Nanobody mutations against a Spirochaetota HPt domain-containing protein

The nanobody covered a mostly helical surface of its target, an HPt domain-containing protein from Spirochaetota. Leucine, valine and isoleucine side chains formed a hydrophobic patch there, accompanied by charged and polar residues and a short loop. All structures and outcomes described here were computed predictions, untested by experiment.

Target sequence: MEHFDKIALIKRVKNNDSLLSKLIEIAKEDIPEDIKTLEIQFKNAEYSKMKETAHSIKGTGLNMSFDYLAEIALELEKINETEYNSIPELITSLKNEFALLLKEL

Starting nanobody: EVQLVESGGGLVQTGGSLRLSCTASGSSFSVFFMGWYRQVPGTQYELVAGILSGGSTMYEDSVKGRFTISRDNAKNTLYLQMNSLKPEDTGMYYCAGFFRGEAPFSWGQGTQVTVSS

This is the structural model for those sequences.
């Protein structure tokens, strides 16, 4: 598992560098907006909506080969009520992982 | 899971036109990218045209001015209007997409376009 598997992403877009660059730009804009949305939903106790946003972050991560980001998002998507005390830590992990990804993009 | 179904391929003469359609179905999703790739068997895939989530378009240089891509968001349908077709446009055309909330990258089964001299 890698933070960013660029080789897998290049293969997935059939070696089109222009599309690769544009998808990375979109992800750089969408992921922080989704994390912000997820935080607001958590603060408002909108857990069903929060899980939908986590699902979207997971999908973006899998499409872009951001495997660690997708793993954290999956944990938020499937989290049980008995584990809700860990949500702030998971949100921090998402932010930290995205910051690490930005250094590699 | 998103499924992509292409249609509209066929045999046309040089200078003719075709309109390809691709309908996306599956779970609720938003689109990062939808587009068309083409391939002559045994060669690399070539991105022909695409639409990104913000509405901007991409075209391969060889099709600019001849092909037009568009999307009907209400029907989740992507169109490729191909005008002034040339024999070098011959190939299998695949609808492809990156979708928010659904992974991985999806491909259709392809539709054959054949342009005769």
């Amino acid at each position: 598992m890698e933070h960013f598997d660029k080789i897998a992403l290049i293969k997935r877009v059939k070696n089109n560098d222009s599309l690769l660059s544009k998808l990375i730009e979109i992800a750089k804009e969408d992921i922080p907006e989704d994390i912000k949305t997820l935080e607001i939903q958590f603060k408002n106790a909108e857990y069903s909506k929060m899980k939908e946003t986590a699902h979207s972050i997971k999908g973006t991560g899998l499409n872009m080969s951001f495997d660690y980001l997708a793993e954290i998002a999956l944990e938020l998507e499937k989290i049980n009520e008995t584990e809700y005390n860990s949500i702030p830590e998971l949100i921090t992990s998402l932010k930290n992982e995205f910051a690490l990804l930005l250094k590699e993009l | 899971e998103v499924q992509l179904v292409e249609s509209g391929g066929g045999l046309v003469q040089t200078g003719g036109s075709l309109r390809l359609s691709c309908t996306a179905s599956g779970s609720s999703f938003s689109v990062f990218f939808m587009g068309w790739y083409r391939q002559v068997p045994g060669t690399q895939y070539e991105l022909v045209a695409g639409i990104l989530s913000g509405g901007s378009t991409m075209y391969e240089d060889s099709v600019k001015g001849r092909f037009t891509i568009s999307r009907d968001n209400a029907k989740n349908t992507l169109y490729l209007q191909m005008n002034s077709l040339k024999p070098e446009d011959t190939g299998m055309y695949y609808c492809a997409g990156f979708f928010r909330g659904e992974a991985p990258f999806s491909w259709g089964q392809g539709t054959q376009v054949t342009v005769s001299s």

At the start, the binder's CDR1 and CDR2 lay against target residues including Leu19, Lys22 and Ile26, and its framework met the target loop at Lys14 and Asn16. CDR3 reached across target Arg12, His55 and Asn63. Below, residues belong to the binder unless marked as the target's.

With phenylalanine 98 to serine in place, the binder was predicted to fall far short of the starting design. In CDR3, Phe98 had packed against target Leu9, Arg12, Val13, Leu23 and Asn63, and the mutant could not be placed reliably. Serine was probably too small and polar for this largely hydrophobic site, and the mutation was dropped.

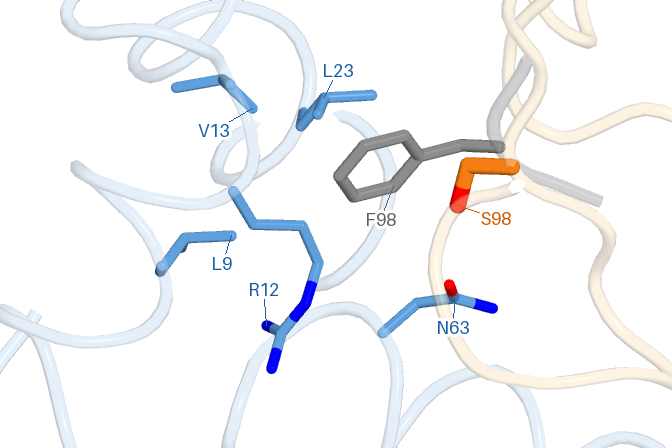
Phenylalanine 98 (gray) to serine (orange), with target Leu9, Arg12, Val13, Leu23 and Asn63 in blue. The close-ups each come from a single predicted structure, whose polar contacts are dashed; the text goes by what most predictions agree on, which may be fewer bonds.

When phenylalanine 98 to methionine, glycine 101 to serine and alanine 103 to glycine were introduced, the predicted verdict was improvement. Met98 retained target Leu23 and Asn63, suggesting that a flexible hydrophobic chain could replace the ring. Ser101 kept a backbone hydrogen bond to target His55, while Gly103 traded packing on target Leu62 for a backbone bond to target Asn63. Arg100 lost its salt bridge to target Asp34. No mutation could be credited alone, and all three were carried forward as the running best.

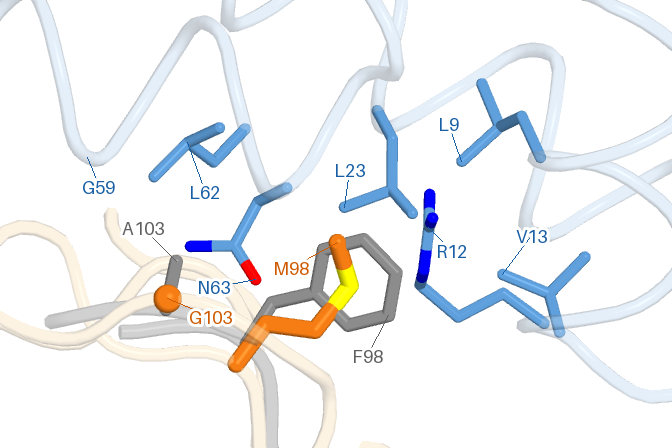
Phenylalanine 98 to methionine and alanine 103 to glycine, with target Leu23, Leu62 and Asn63.

The sequence containing phenylalanine 32 to isoleucine and proline 104 to aspartate was predicted to bind more tightly. In CDR1, Phe32 had rested on target Leu23 and Ile26, which Ile32 only grazed. Pro104 had made little contact, whereas Asp104 formed a salt bridge with target Arg12. That charge pair may have outweighed the loss of the backbone bonds from Ser101 and Gly103, though it was not tested alone. Both mutations were kept.

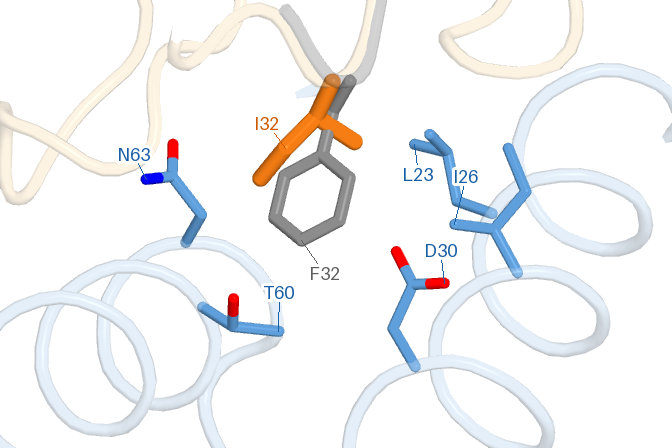
Phenylalanine 32 to isoleucine, with target Leu23, Ile26 and Thr60.

With isoleucine 32 to alanine, leucine 52 to arginine and glycine 103 to phenylalanine in place, the modelled binder greatly underperformed the running best. No reliable pose emerged. Leu52 in CDR2 had packed against target Lys22 and Ile26, where a positive charge plausibly fitted poorly, but the other mutations could also have contributed.

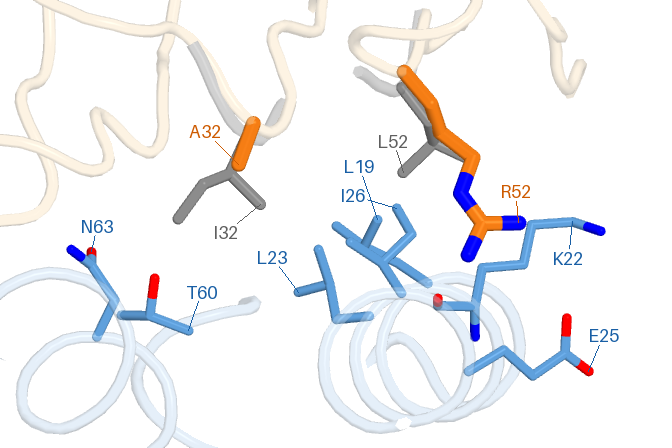
Leucine 52 to arginine and isoleucine 32 to alanine, laid onto the earlier pose near target Lys22, Ile26 and Thr60.

For leucine 52 to isoleucine, methionine 58 to asparagine and phenylalanine 105 to asparagine, the computed verdict was severe impairment. Met58 had covered target Ser18, Leu19 and Lys22, and Phe105 had leaned on target Arg12. The mutant's placement was uncertain, perhaps because short polar asparagines could not replace that packing.

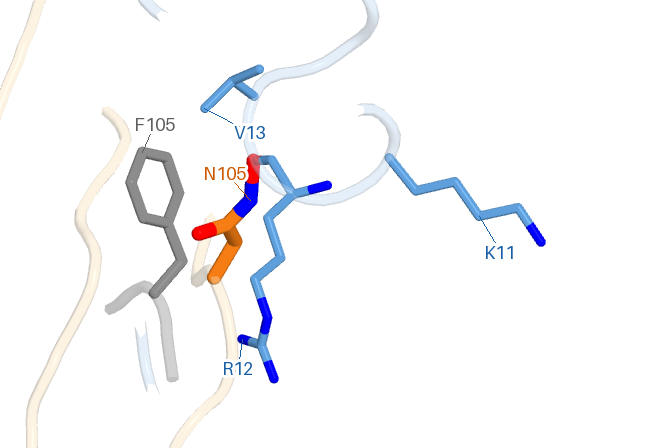
Phenylalanine 105 to asparagine, with target Lys11, Arg12 and Val13.

The sequence containing phenylalanine 33 to isoleucine and arginine 100 to serine was expected to bind far more loosely. It gave up both an aromatic ring against target Leu19 and the salt bridge that Arg100 by then made with target Asp30. Without a dependable complex, the two effects could not be separated.

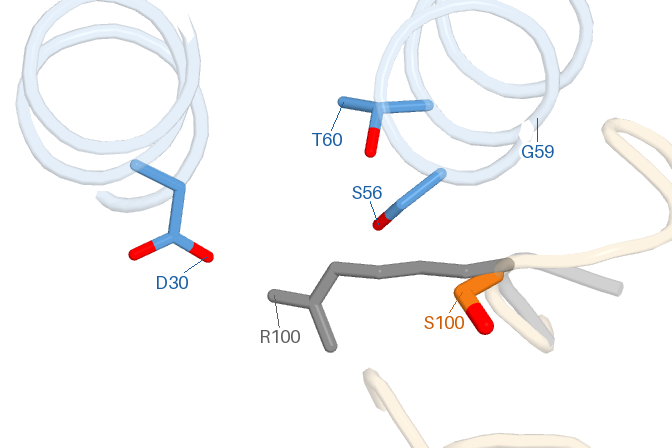
Arginine 100 to serine, laid onto the earlier pose near target Asp30 and Ser56.

With isoleucine 32 to lysine, leucine 52 to isoleucine and phenylalanine 105 to tryptophan, the binder was predicted to trail the running best by a wide margin. Its position was unresolved. Possible causes were a charge near target Leu23, altered branching against target Ile26, and a larger ring beside target Arg12.

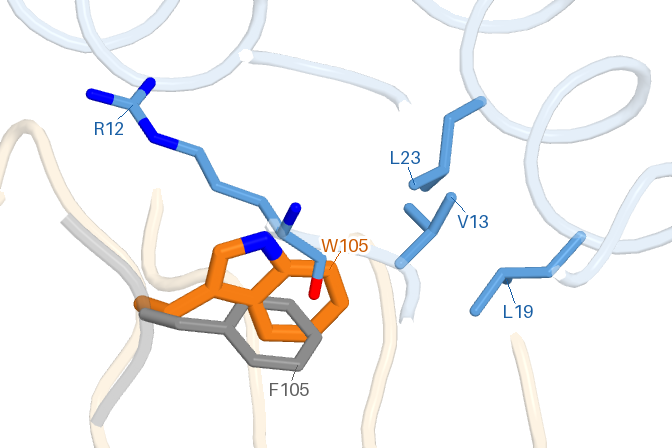
Phenylalanine 105 to tryptophan, with target Arg12 and Val13.

When leucine 52 to valine and phenylalanine 99 to lysine were introduced, the prediction was strongly impaired binding, with no trustworthy pose. Valine may have been too short to reach target Lys22 and Ile26. Phe99 had bonded to target Asn63 through its backbone, which left the role of its side chain unexplained.

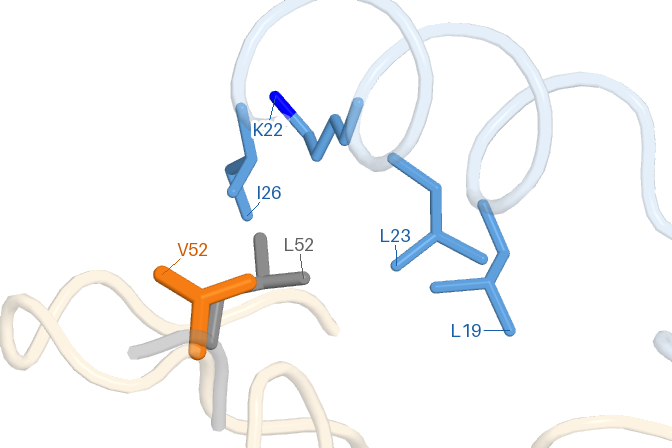
Leucine 52 to valine, laid onto the earlier pose near target Lys22 and Ile26.

The sequence containing isoleucine 32 to methionine bound with about the same predicted tightness. Met32 packed against target Thr60 and Met64, where isoleucine had made only glancing contacts. The closer fit brought no clear benefit, and Ile32 stayed.

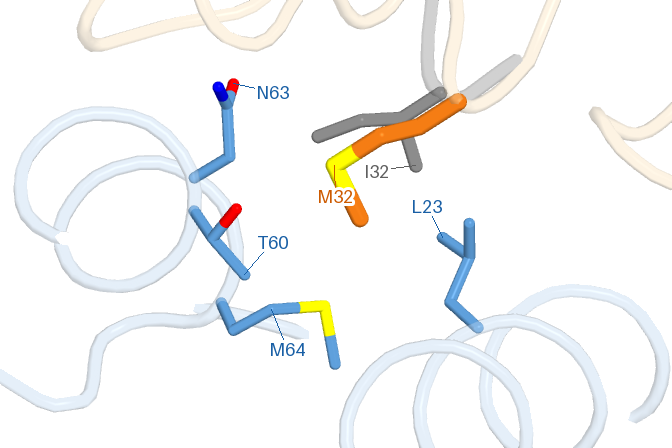
Isoleucine 32 to methionine, with target Thr60 and Met64.

With phenylalanine 105 to methionine in place, the binder was predicted to outperform the running best. Met105 in CDR3 kept the contact with target Arg12 and added target Val13. Its flexible chain probably reached hydrophobic surface that the rigid ring could not. This mutation was carried forward.

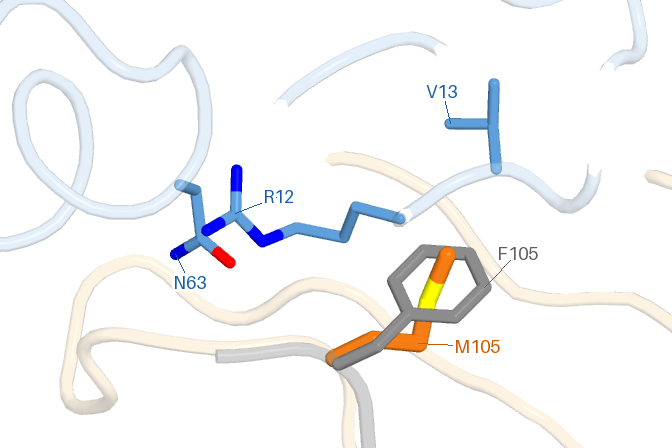
Phenylalanine 105 to methionine, with target Arg12, Val13 and Asn63.

For phenylalanine 33 to methionine, leucine 52 to glutamine and methionine 98 to threonine, the computed verdict was a large impairment. The original side chains had together covered target Leu19, Leu23 and Ile26, and the mutant found no convincing placement. Glutamine and threonine were plausibly too polar for that patch.

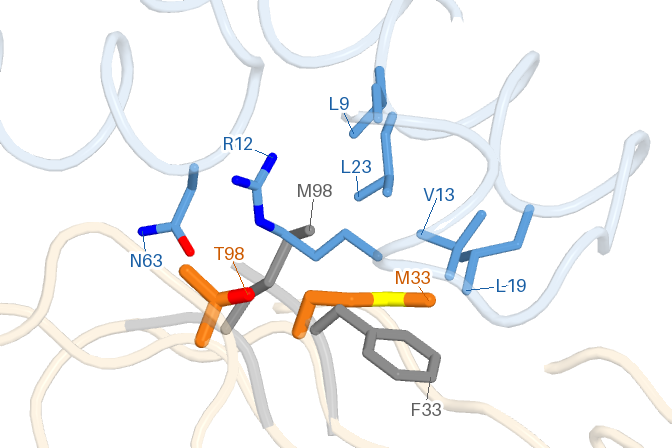
Methionine 98 to threonine and phenylalanine 33 to methionine, laid onto the earlier pose near target Leu19 and Leu23.

The sequence containing phenylalanine 99 to tyrosine, serine 101 to aspartate and glycine 103 to glutamate was predicted to bind much more loosely. Tyr99 kept the backbone bond to target Asn63, and Asp101, like serine, just brushed target His55. Glu103 even gained a salt bridge to target Lys58 and packing on target Leu62, so the contacts did not explain this step.

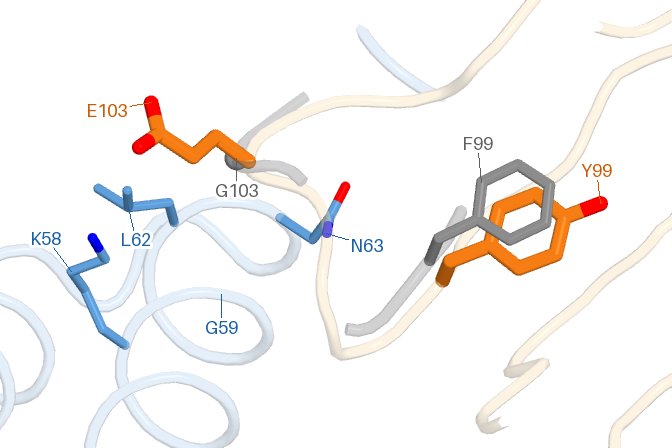
Glycine 103 to glutamate and phenylalanine 99 to tyrosine, with target Lys58, Leu62 and Asn63.

With glutamate 102 to valine in place, the modelled binder roughly matched the running best. Both residues bonded to target Asn63 through the backbone, which probably made the side chain unimportant. Glu102 was retained.

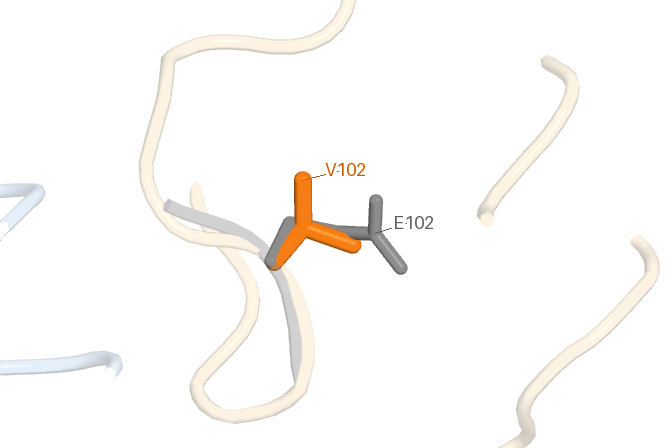
Glutamate 102 to valine, with no target residue close enough to draw.

When glycine 103 to leucine was introduced, the predicted verdict was impairment. Glycine had scarcely met target Leu62 and Asn63, whereas leucine packed on the former, and Arg100 gained a hydrogen bond to target Thr60. These gains did not account for the result; the loop may have preferred glycine's backbone freedom. Gly103 stayed.

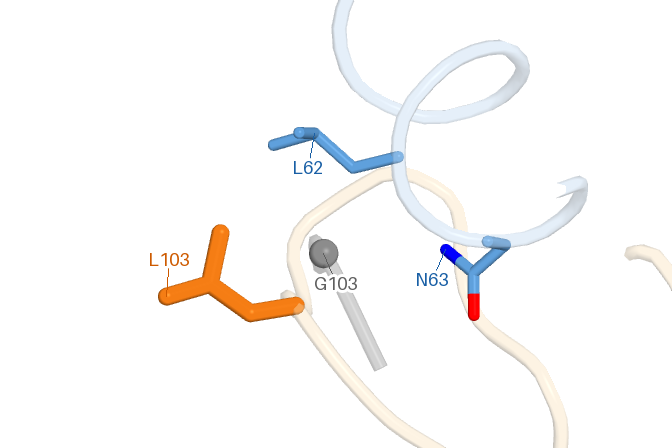
Glycine 103 to leucine, with target Leu62 and Asn63.

The sequence containing isoleucine 32 to phenylalanine, leucine 52 to phenylalanine and methionine 105 to phenylalanine was expected to bind far more loosely. Phe32 and Phe52 both pressed on target Leu23 and Ile26, while Phe105 lacked the contact with target Val13. Tyr37, Met58 and Met98 lost packing on target Val13, Lys22 and Arg12, respectively, suggesting that the added bulk shifted the binder.

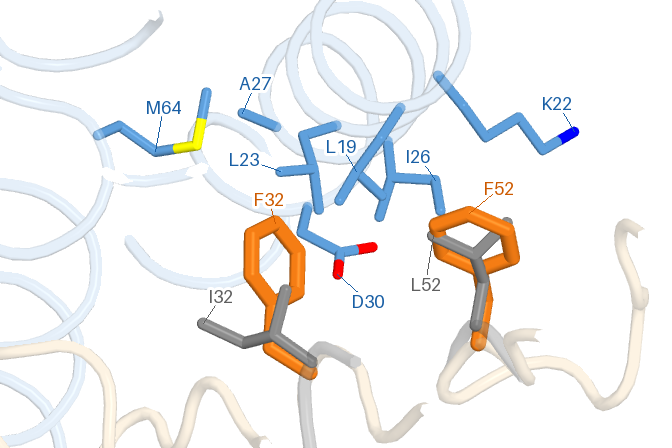
Leucine 52 and isoleucine 32 each to phenylalanine, with target Leu19, Leu23, Ile26 and Met64.

With leucine 52 to phenylalanine, serine 101 to tyrosine and aspartate 104 to glutamate, the binder fell far below the running best in predicted binding. Phe52 added target Leu19, Tyr101 settled on target His55 and Ser56, and Arg100 bonded to that serine. However, Glu104 lost the salt bridge to target Arg12, perhaps through its extra length. Tyr37 and Met58 lost the same contacts as in the previous step, which had also included Phe52.

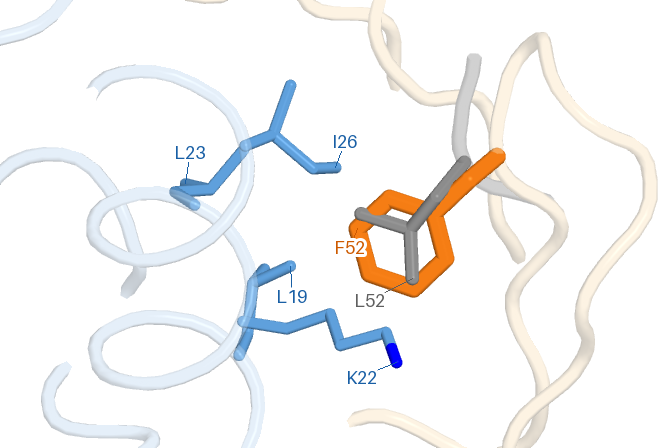
Leucine 52 to phenylalanine, with target Leu19, Lys22, Leu23 and Ile26.

For arginine 100 to asparagine, serine 101 to glutamine and glycine 103 to isoleucine, the computed verdict was severe impairment. Gln101 hydrogen-bonded to target His55, and Ile103 made a backbone bond to target Arg12. Asn100 lay against target Gly59 but gave up the salt bridge to target Asp30, and Tyr37 lost packing on target Val13. The new bonds may have been poor compensation for the charge pair.

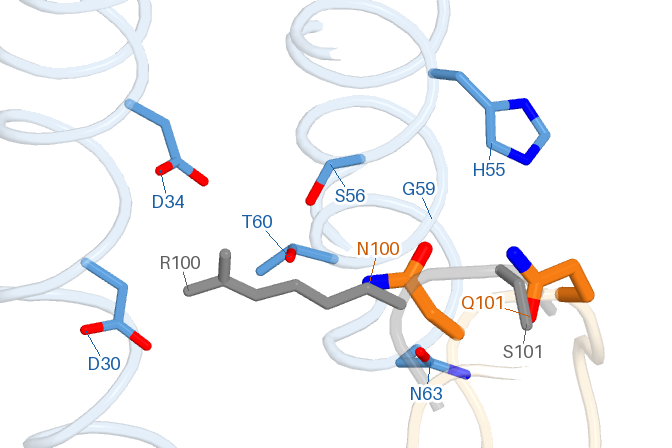
Arginine 100 to asparagine and serine 101 to glutamine, with target Asp30, His55 and Gly59.

The sequence containing methionine 58 to histidine was predicted to bind much more loosely. Met58 in CDR2 had lain along target Ser18, Leu19 and Lys22, whereas histidine only skimmed target Asn16, Ser18 and Lys22. Leu52 gained packing on target Leu23 and Thr57 a backbone bond to target Lys22, but a rigid, more polar ring was apparently no substitute for methionine's hydrophobic reach.

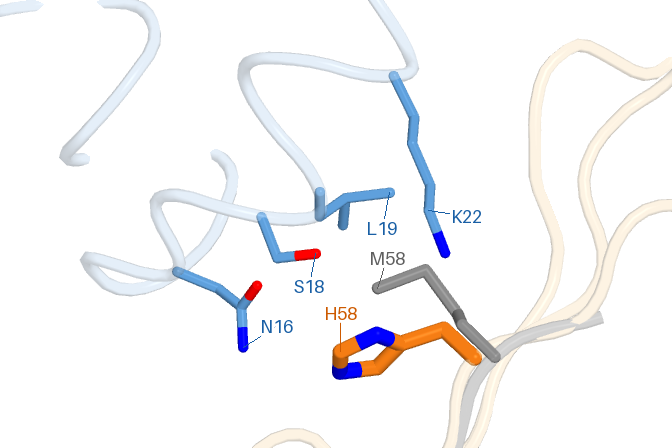
Methionine 58 to histidine, with target Asn16, Ser18, Leu19 and Lys22.

The overall best design carried the new residues Ile32, Met98, Ser101, Gly103, Asp104 and Met105. It was predicted to bind far better than the start, with a confidently modelled interface.

Final sequence: EVQLVESGGGLVQTGGSLRLSCTASGSSFSVIFMGWYRQVPGTQYELVAGILSGGSTMYEDSVKGRFTISRDNAKNTLYLQMNSLKPEDTGMYYCAGMFRSEGDMSWGQGTQVTVSS

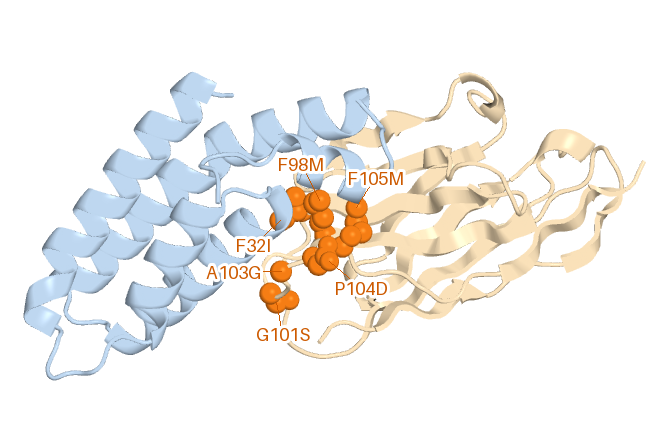
The final complex, with the target pale blue, the binder pale orange and the changed side chains as orange spheres.

The predictions favored hydrophobic side chains of fitting size: Phe33 on target Leu19, Leu52 on target Lys22 and Ile26, Met58 on target Leu19, Met98 on target Leu23, and Met105 on target Arg12 and Val13. Single mutations supported this at positions 58, 98 and 105, while 33 and 52 were changed only alongside others. The unmutated framework residues Tyr37, Tyr45, Leu47 and Trp107 covered the target's loop.

Around that core, the predictions favored Arg100 opposite target Asp30 and Asp104 opposite target Arg12, though neither was isolated, and the best design kept backbone bonds from positions 99 and 102 to target Asn63. Position 32 tolerated methionine and position 102 valine. The changes to avoid, on these predictions, were polar replacements in the hydrophobic core, large side chains at 103, and probably any departure from leucine at 52.